Scientist: The target is the Msr0466 protein from Phyllobacteriaceae: MTDDEMKAVFALRHVRARIMGVVDAREHKGAQIEDRYLGQAIAFIAQAPMDGFDVRAAVVLYGERGNESLRAQDCAQLWAKYGKTIAEN

The starting nanobody, numbered straight along its chain, is: QWQLVESGGGLVQAGGSLRLSCTASGFTLTGLFMGWYRQTAGNEREWVAFIASGGSTNYADSVKGRFTISRDNAKNTVYLQMNSLKPEDTAVYYCATIPSYGDPDKSWGQGTPVTVSS

The two are predicted to dock like this:
Amino acid sequence: MTDDEMKAVFALRHVRARIMGVVDAREHKGAQIEDRYLGQAIAFIAQAPMDGFDVRAAVVLYGERGNESLRAQDCAQLWAKYGKTIAEN
Amino acid sequence: QWQLVESGGGLVQAGGSLRLSCTASGFTLTGLFMGWYRQTAGNEREWVAFIASGGSTNYADSVKGRFTISRDNAKNTVYLQMNSLKPEDTAVYYCATIPSYGDPDKSWGQGTPVTVSS
């Protein structure tokens, strides 16, 4: 992601988001992750591998009607740039 | 008002097939990520599959190779083709998209039950 793209996502950190495609690596089952603010979804995905989740197929959906999306690598970049600030209310 | 309605569930013998449908009304599915989930009594809801806005598909390991998600934009409908069904696939199946304005719980359908007998 470019710096301008990351700044735009950061500005939207308090909109609602849905996470799809997360797998519990121990059970080999798709997990339902509760909906949350976009910044909190980014933080979850960036940290999820340490908690035993496989996020290679994961997507964070936001915007009206799910027209905007982030992949795990996007979440990692945003987390590296903003840290805990992206997930704060 | 927008809603998602699942249909096509039923009773089937192991090894059989079913096709589930998820039709949207009040909004257009074209260009949206759409997902299928399932839930058995006493368990948490489990992600099964999604189809991306560009048409790529992803599946949970438990159903990969047996289930296929697809979209028909002209019918405003997403399908889940379920083949080689097992008793473990017995669940209520839900389709979902992102939360909408005002009420994120309305981003789910009401579910369609599937029972796979041994």

Colleague: All structures and outcomes here are computed predictions, untested by experiment.

Scientist: The first trial puts tyrosine in place of Ala96, a CDR3 residue that grazes the target's Arg18 and Met20. Is this variant a stronger binder than the starting design, our incumbent?

Colleague: No, it is predicted to be far weaker, with no reliable binding pose. Alanine probably occupies a space too tight for an aromatic ring.

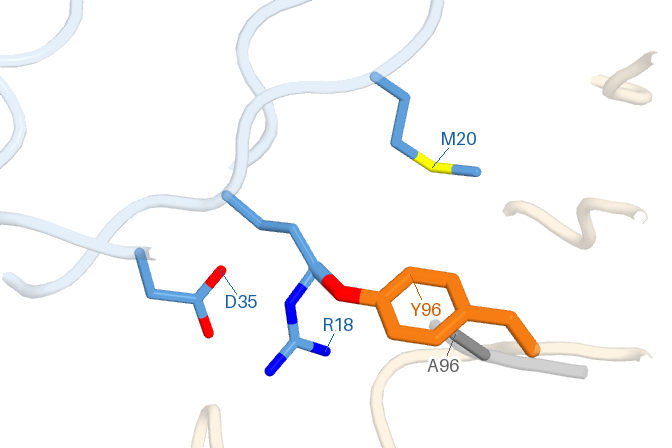
Tyrosine (orange) in place of the binder's Ala96 (gray), with target Arg18, Met20 and Asp35 (blue). Each close-up shows one of several predicted models, with close polar atoms joined by dashes; the text counts only contacts that most of the models share.

Scientist: In CDR2, Asn58 rests against target Ala57. With glycine in place of Asn58, might we expect poorer binding?

Colleague: Yes, poorer binding is expected, and the pose is uncertain. Glycine leaves no side chain to meet Ala57 and may also loosen the backbone.

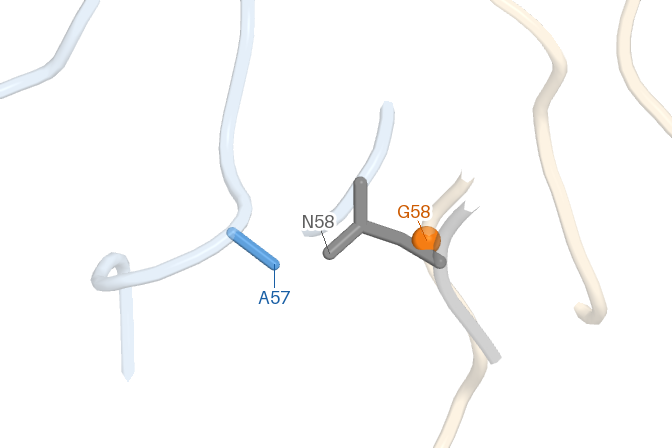
Glycine in place of Asn58, with target Ala57.

Scientist: In CDR3, Thr97 hydrogen-bonds through its backbone to target Arg18, while Ile98 lies against target Leu61, Tyr62 and Gly66. Is complex formation favoured or disfavoured by glutamate in place of Thr97 plus tyrosine in place of Ile98?

Colleague: Strongly disfavoured, in the prediction, and no clear pose emerges. Burying glutamate's charge could be costly, but this trial cannot separate the two swaps.

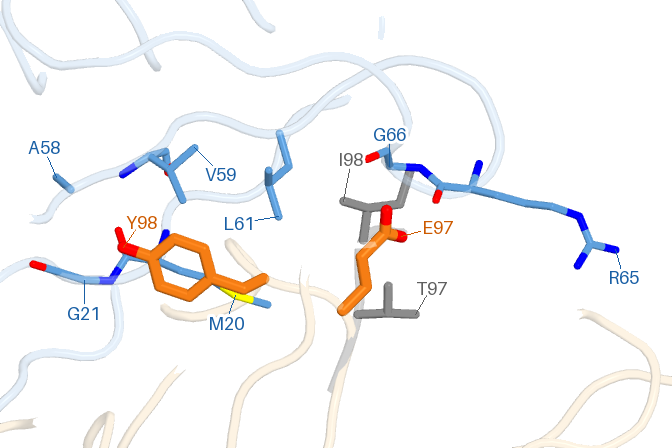
Glutamate in place of Thr97 and tyrosine in place of Ile98, overlaid on the incumbent's pose, with target Met20, Val59, Leu61 and Gly66.

Scientist: Pro99 in CDR3 contacts target Arg18 and Asp35. Does glutamate in place of Pro99 make a stronger binder than the incumbent?

Colleague: No, a weaker one is predicted, with uncertain contacts. Glutamate could pair with Arg18, but Asp35 may repel it, and the loop loses proline's rigidity.

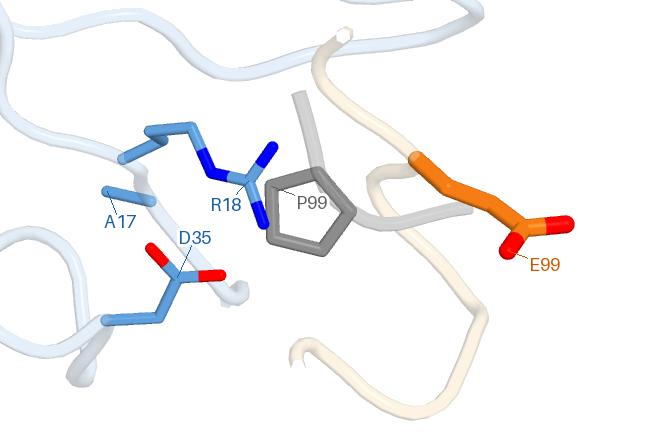
Glutamate in place of Pro99, with target Ala17, Arg18 and Asp35.

Scientist: Next come leucine in place of Phe33 and proline in place of Ile98. Phe33, in CDR1, covers target Val59, Leu61 and Ser69, and shares Leu61 with Ile98. Might this variant bind more poorly?

Colleague: Yes, poorer binding is expected, without a dependable pose. Both swaps may disturb the fit around Leu61, though neither can be blamed alone.

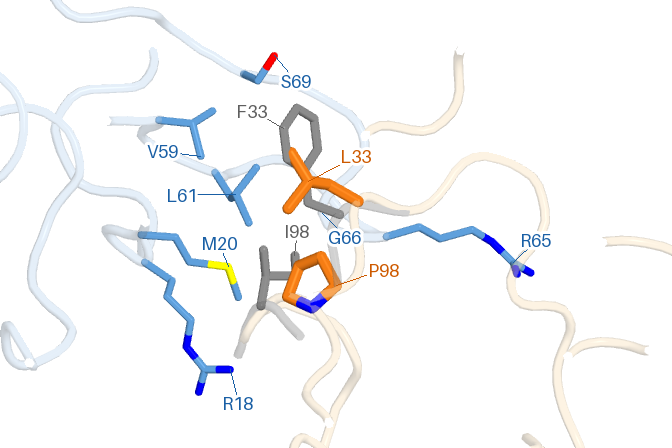
Leucine in place of Phe33 and proline in place of Ile98, with target Val59, Leu61, Gly66 and Ser69.

Scientist: Now take leucine in place of Asn58, beside target Ala57, and arginine in place of Tyr101, a CDR3 residue that touches and hydrogen-bonds to target Glu64. Is the complex favoured or disfavoured?

Colleague: Disfavoured, as modelled. Arginine looks a natural partner for Glu64, but there is no trustworthy pose to support a salt bridge, and either swap could cause the loss.

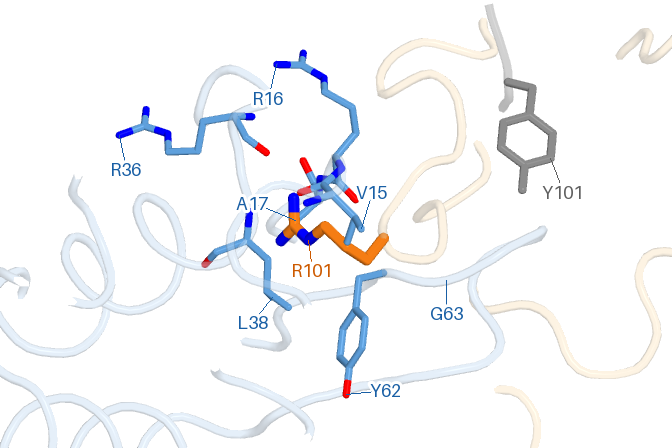
Arginine in place of Tyr101, overlaid on the incumbent's pose, with target Arg16, Arg36 and Tyr62.

Scientist: What about leucine in place of Phe33 alone, where the ring meets target Val59, Leu61 and Ser69? Is that a stronger binder?

Colleague: No, it is predicted to be far weaker, and its placement is unclear. Leucine keeps the hydrophobicity, so shape probably matters in these surroundings. Why the loss is milder alongside proline at 98 is unexplained.

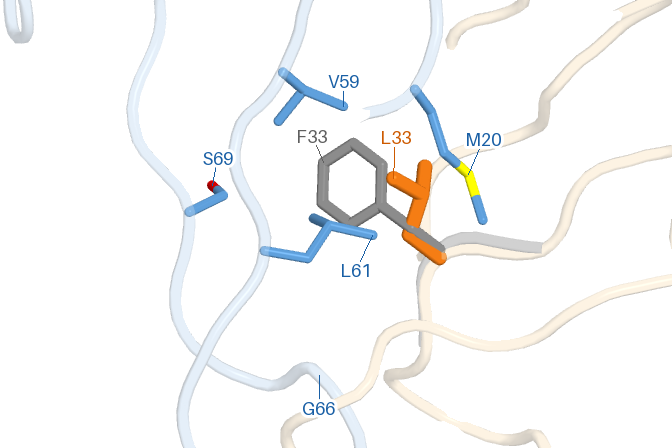
Leucine in place of Phe33, overlaid on the incumbent's pose, with target Val59, Leu61 and Ser69.

Scientist: The binder's Thr97 reaches target Arg18 through its backbone. Might valine in place of Thr97 bind more poorly?

Colleague: Yes, much poorer binding is expected, with no settled pose. The backbone bond doesn't explain this, since valine could make it too. The residues are similar in size, so threonine's hydroxyl may help shape CDR3.

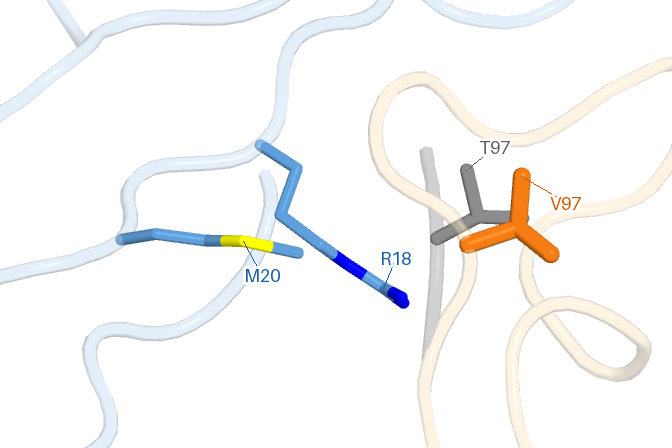
Valine in place of Thr97, overlaid on the incumbent's pose, with target Arg18 and Met20.

Scientist: Phe27 in CDR1 only brushes target Arg65. Is complex formation favoured or disfavoured by proline in place of Phe27?

Colleague: Disfavoured, according to the prediction, which leaves the pose in doubt. So faint a contact hardly accounts for that; proline may instead distort CDR1.

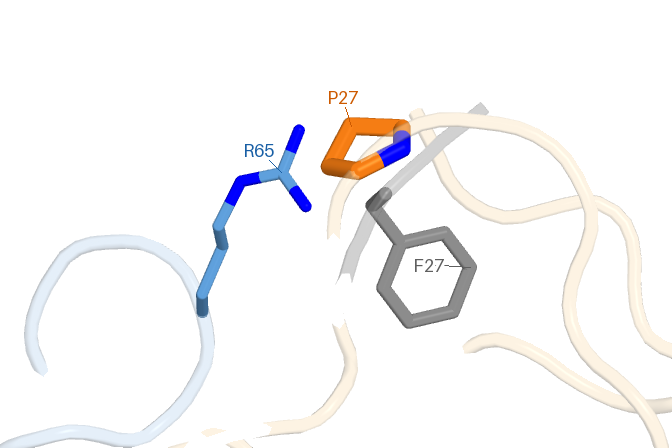
Proline in place of Phe27, overlaid on the incumbent's pose, with target Arg65.

Scientist: Pro104 in CDR3 lightly touches target Arg16, Arg18 and Asp35. Does tyrosine in place of Pro104 give a stronger binder?

Colleague: No, computed binding is weaker, and new contacts cannot be assigned. Proline may support a bend in the loop, or tyrosine may be too bulky here.

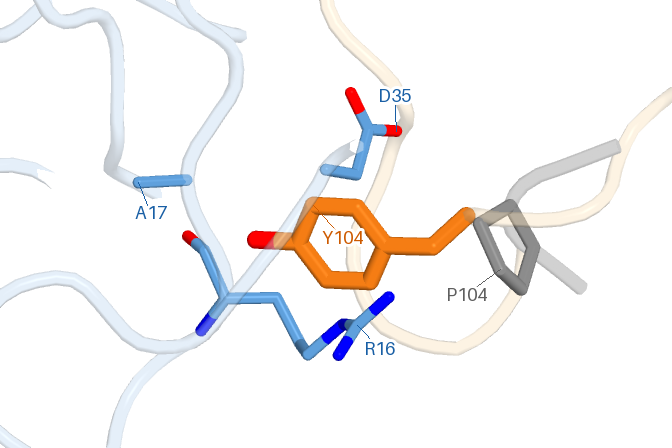
Tyrosine in place of Pro104, with target Arg16, Ala17 and Asp35.

Scientist: Consider glutamine in place of Tyr101, which leans on target Glu64 and hydrogen-bonds to it. Might this variant bind more poorly?

Colleague: No, it is expected to bind better, and it becomes the incumbent. Gln101 still touches Glu64, without the hydrogen bond, while framework Arg45 gains a backbone-to-backbone bond with target Gln32. A slimmer, flexible side chain may let the nanobody settle more comfortably.

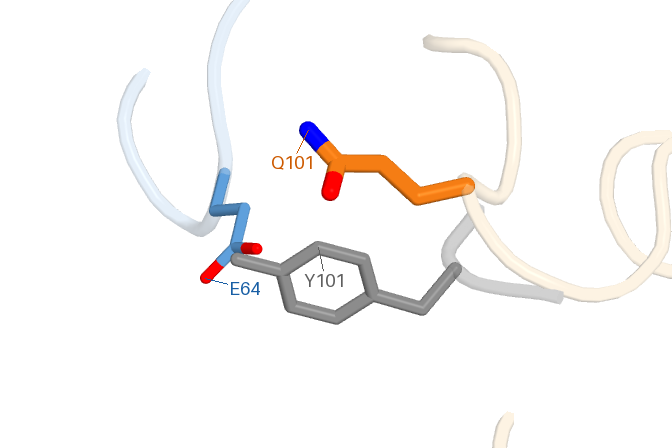
Glutamine in place of Tyr101, with target Glu64.

Scientist: With Gln101 carried forward, is the complex favoured or disfavoured by leucine in place of Ala96, which just reaches target Arg18 and Met20?

Colleague: Strongly disfavoured in the prediction, with no credible pose. Leucine and tyrosine both fare badly here, which suggests a lack of room.

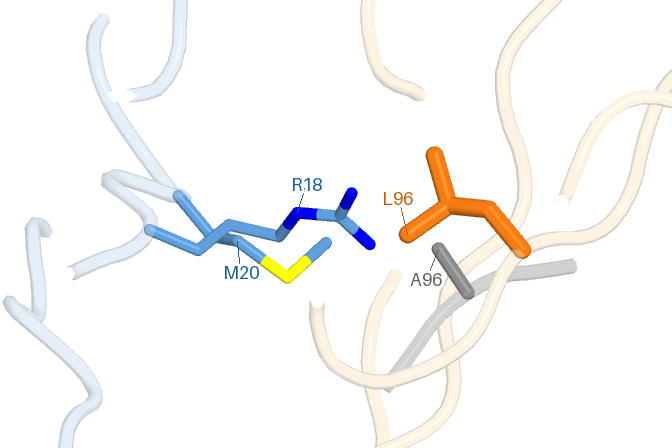
Leucine in place of Ala96, with target Arg18 and Met20.

Scientist: Met34 in CDR1 has only a glancing contact with target Met20. Does tyrosine in place of Met34 make a stronger binder than the incumbent?

Colleague: No, predicted binding is about equivalent, so methionine stays. Tyrosine likewise just grazes Met20. Binder Leu32 picks up target Gly66, while binder Glu46 loses target Gly30. Position 34 seems to contribute little directly.

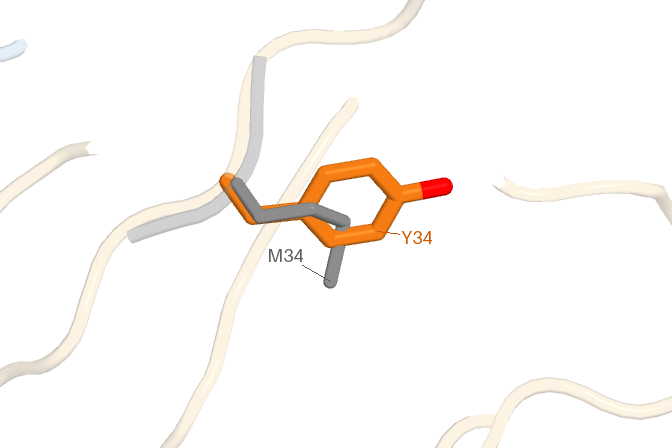
Tyrosine in place of Met34, with no target residue near enough to draw.

Scientist: Next are isoleucine in place of Phe33, over target Val59, Leu61 and Ser69, and serine in place of Asn58, against target Ala57. Might binding be poorer?

Colleague: Yes, far poorer binding is expected, and the pose is unresolved. Shrinking both side chains may leave this surface poorly covered, but their separate effects are unknown.

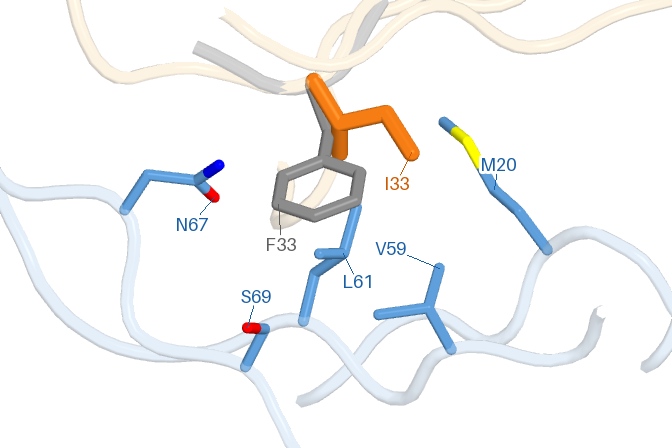
Isoleucine in place of Phe33, overlaid on the incumbent's pose, with target Val59, Leu61 and Ser69.

Scientist: Is complex formation favoured or disfavoured by leucine in place of Asn58 alone, at that contact with target Ala57?

Colleague: Disfavoured, as computed. Leucine still meets Ala57, and binder Leu32 gains target Gly66. In the framework, however, Glu46 loses target Lys29 and Gly30, and Trp108 loses target Gln32. Leucine may shift the nanobody at the expense of distant contacts.

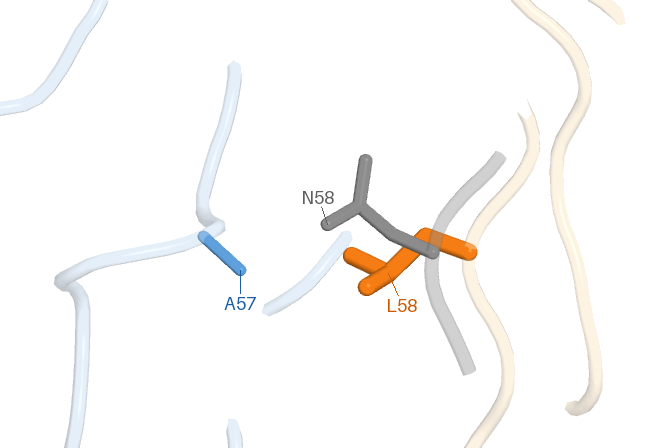
Leucine in place of Asn58, with target Ala57.

Scientist: In the incumbent, Ile98 rests only on target Leu61. Does tyrosine in place of Ile98 give a stronger binder?

Colleague: Yes, it is predicted to be stronger and becomes the incumbent. Tyr98 spans target Leu61, Tyr62 and Gly66 and hydrogen-bonds to the Gly66 backbone. Binder Leu32 also reaches Gly66, though binder Arg45 loses its bond to target Gln32. A broad ring with a polar tip probably suits this meeting of hydrophobic strand and loop. The result also casts suspicion on Glu97 in the earlier pairing, although that design lacks Gln101.

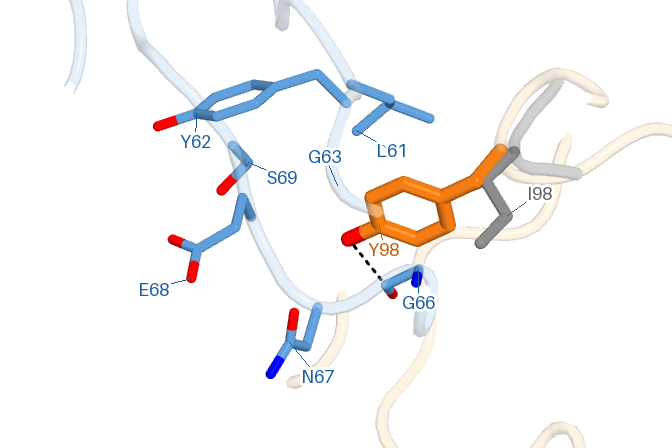
Tyrosine in place of Ile98, with target Leu61, Tyr62, Gly66 and Glu68.

Scientist: Keeping Tyr98 and Gln101, take isoleucine in place of Phe33 and glutamine in place of Phe50. Phe33 covers target Val59, Leu61 and Ser69; Phe50, in CDR2, covers target Met20, Gly21, Ala57 and Val59. Might this variant bind more poorly?

Colleague: No, better binding is expected, and both swaps are kept. Ile33 contacts just Leu61, which binder Pro99 now touches too. Gln50 retains Met20 and hydrogen-bonds to the backbones of Gly21 and Ala57. Its amide may satisfy polar groups that phenylalanine merely covers, but neither swap is tested alone, so the credit belongs to the pair.

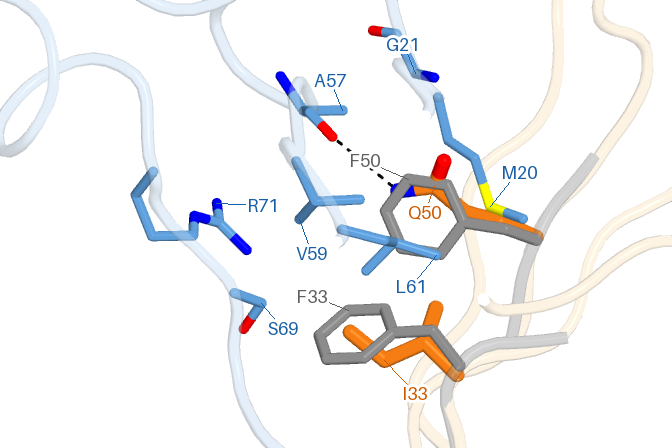
Isoleucine in place of Phe33 and glutamine in place of Phe50, with target Met20, Gly21, Ala57, Val59 and Leu61.

Scientist: Which design is best overall?

Colleague: The one carrying Ile33, Gln50, Tyr98 and Gln101, which has a confidently modelled interface and is predicted to bind far better than the start: QWQLVESGGGLVQAGGSLRLSCTASGFTLTGLIMGWYRQTAGNEREWVAQIASGGSTNYADSVKGRFTISRDNAKNTVYLQMNSLKPEDTAVYYCATYPSQGDPDKSWGQGTPVTVSS

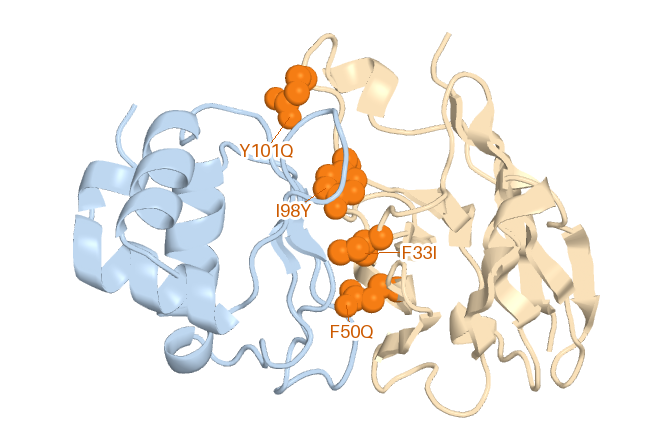
The whole final complex, with the target pale blue, the binder pale orange and the side chains that differ from the start as orange spheres.

Scientist: So what does this target want from a binder?

Colleague: The predictions favour covering its exposed strand residues, especially Arg18, Met20 and Leu61, while hydrogen-bonding to nearby backbone. Around target Leu61, that means tyrosine at binder position 98 and proline at 99, plus isoleucine at 33 when paired with glutamine at 50. Neutral, polar glutamine also suits 101, where in the final design it touches target Glu64 and bonds to the backbone of target Arg16.

Target Arg18 is held by the backbones of binder Thr97 and Ser107, with Ala96 and Trp108 alongside. The framework carries much of the rest: Tyr37 and Trp47 meet target Met20, while Glu46, Trp47 and Ala60 through Ser62 line the target loop from His28 to Ala31.

The predictions also favour keeping the binder's small Ala96, hydroxyl-bearing Thr97, polar Asn58 and rigid Pro104. They argue most strongly against bulk at 96, valine at 97 and a lone leucine swap at 33, and also against glycine or leucine at 58, glutamate at 99 and proline at 27.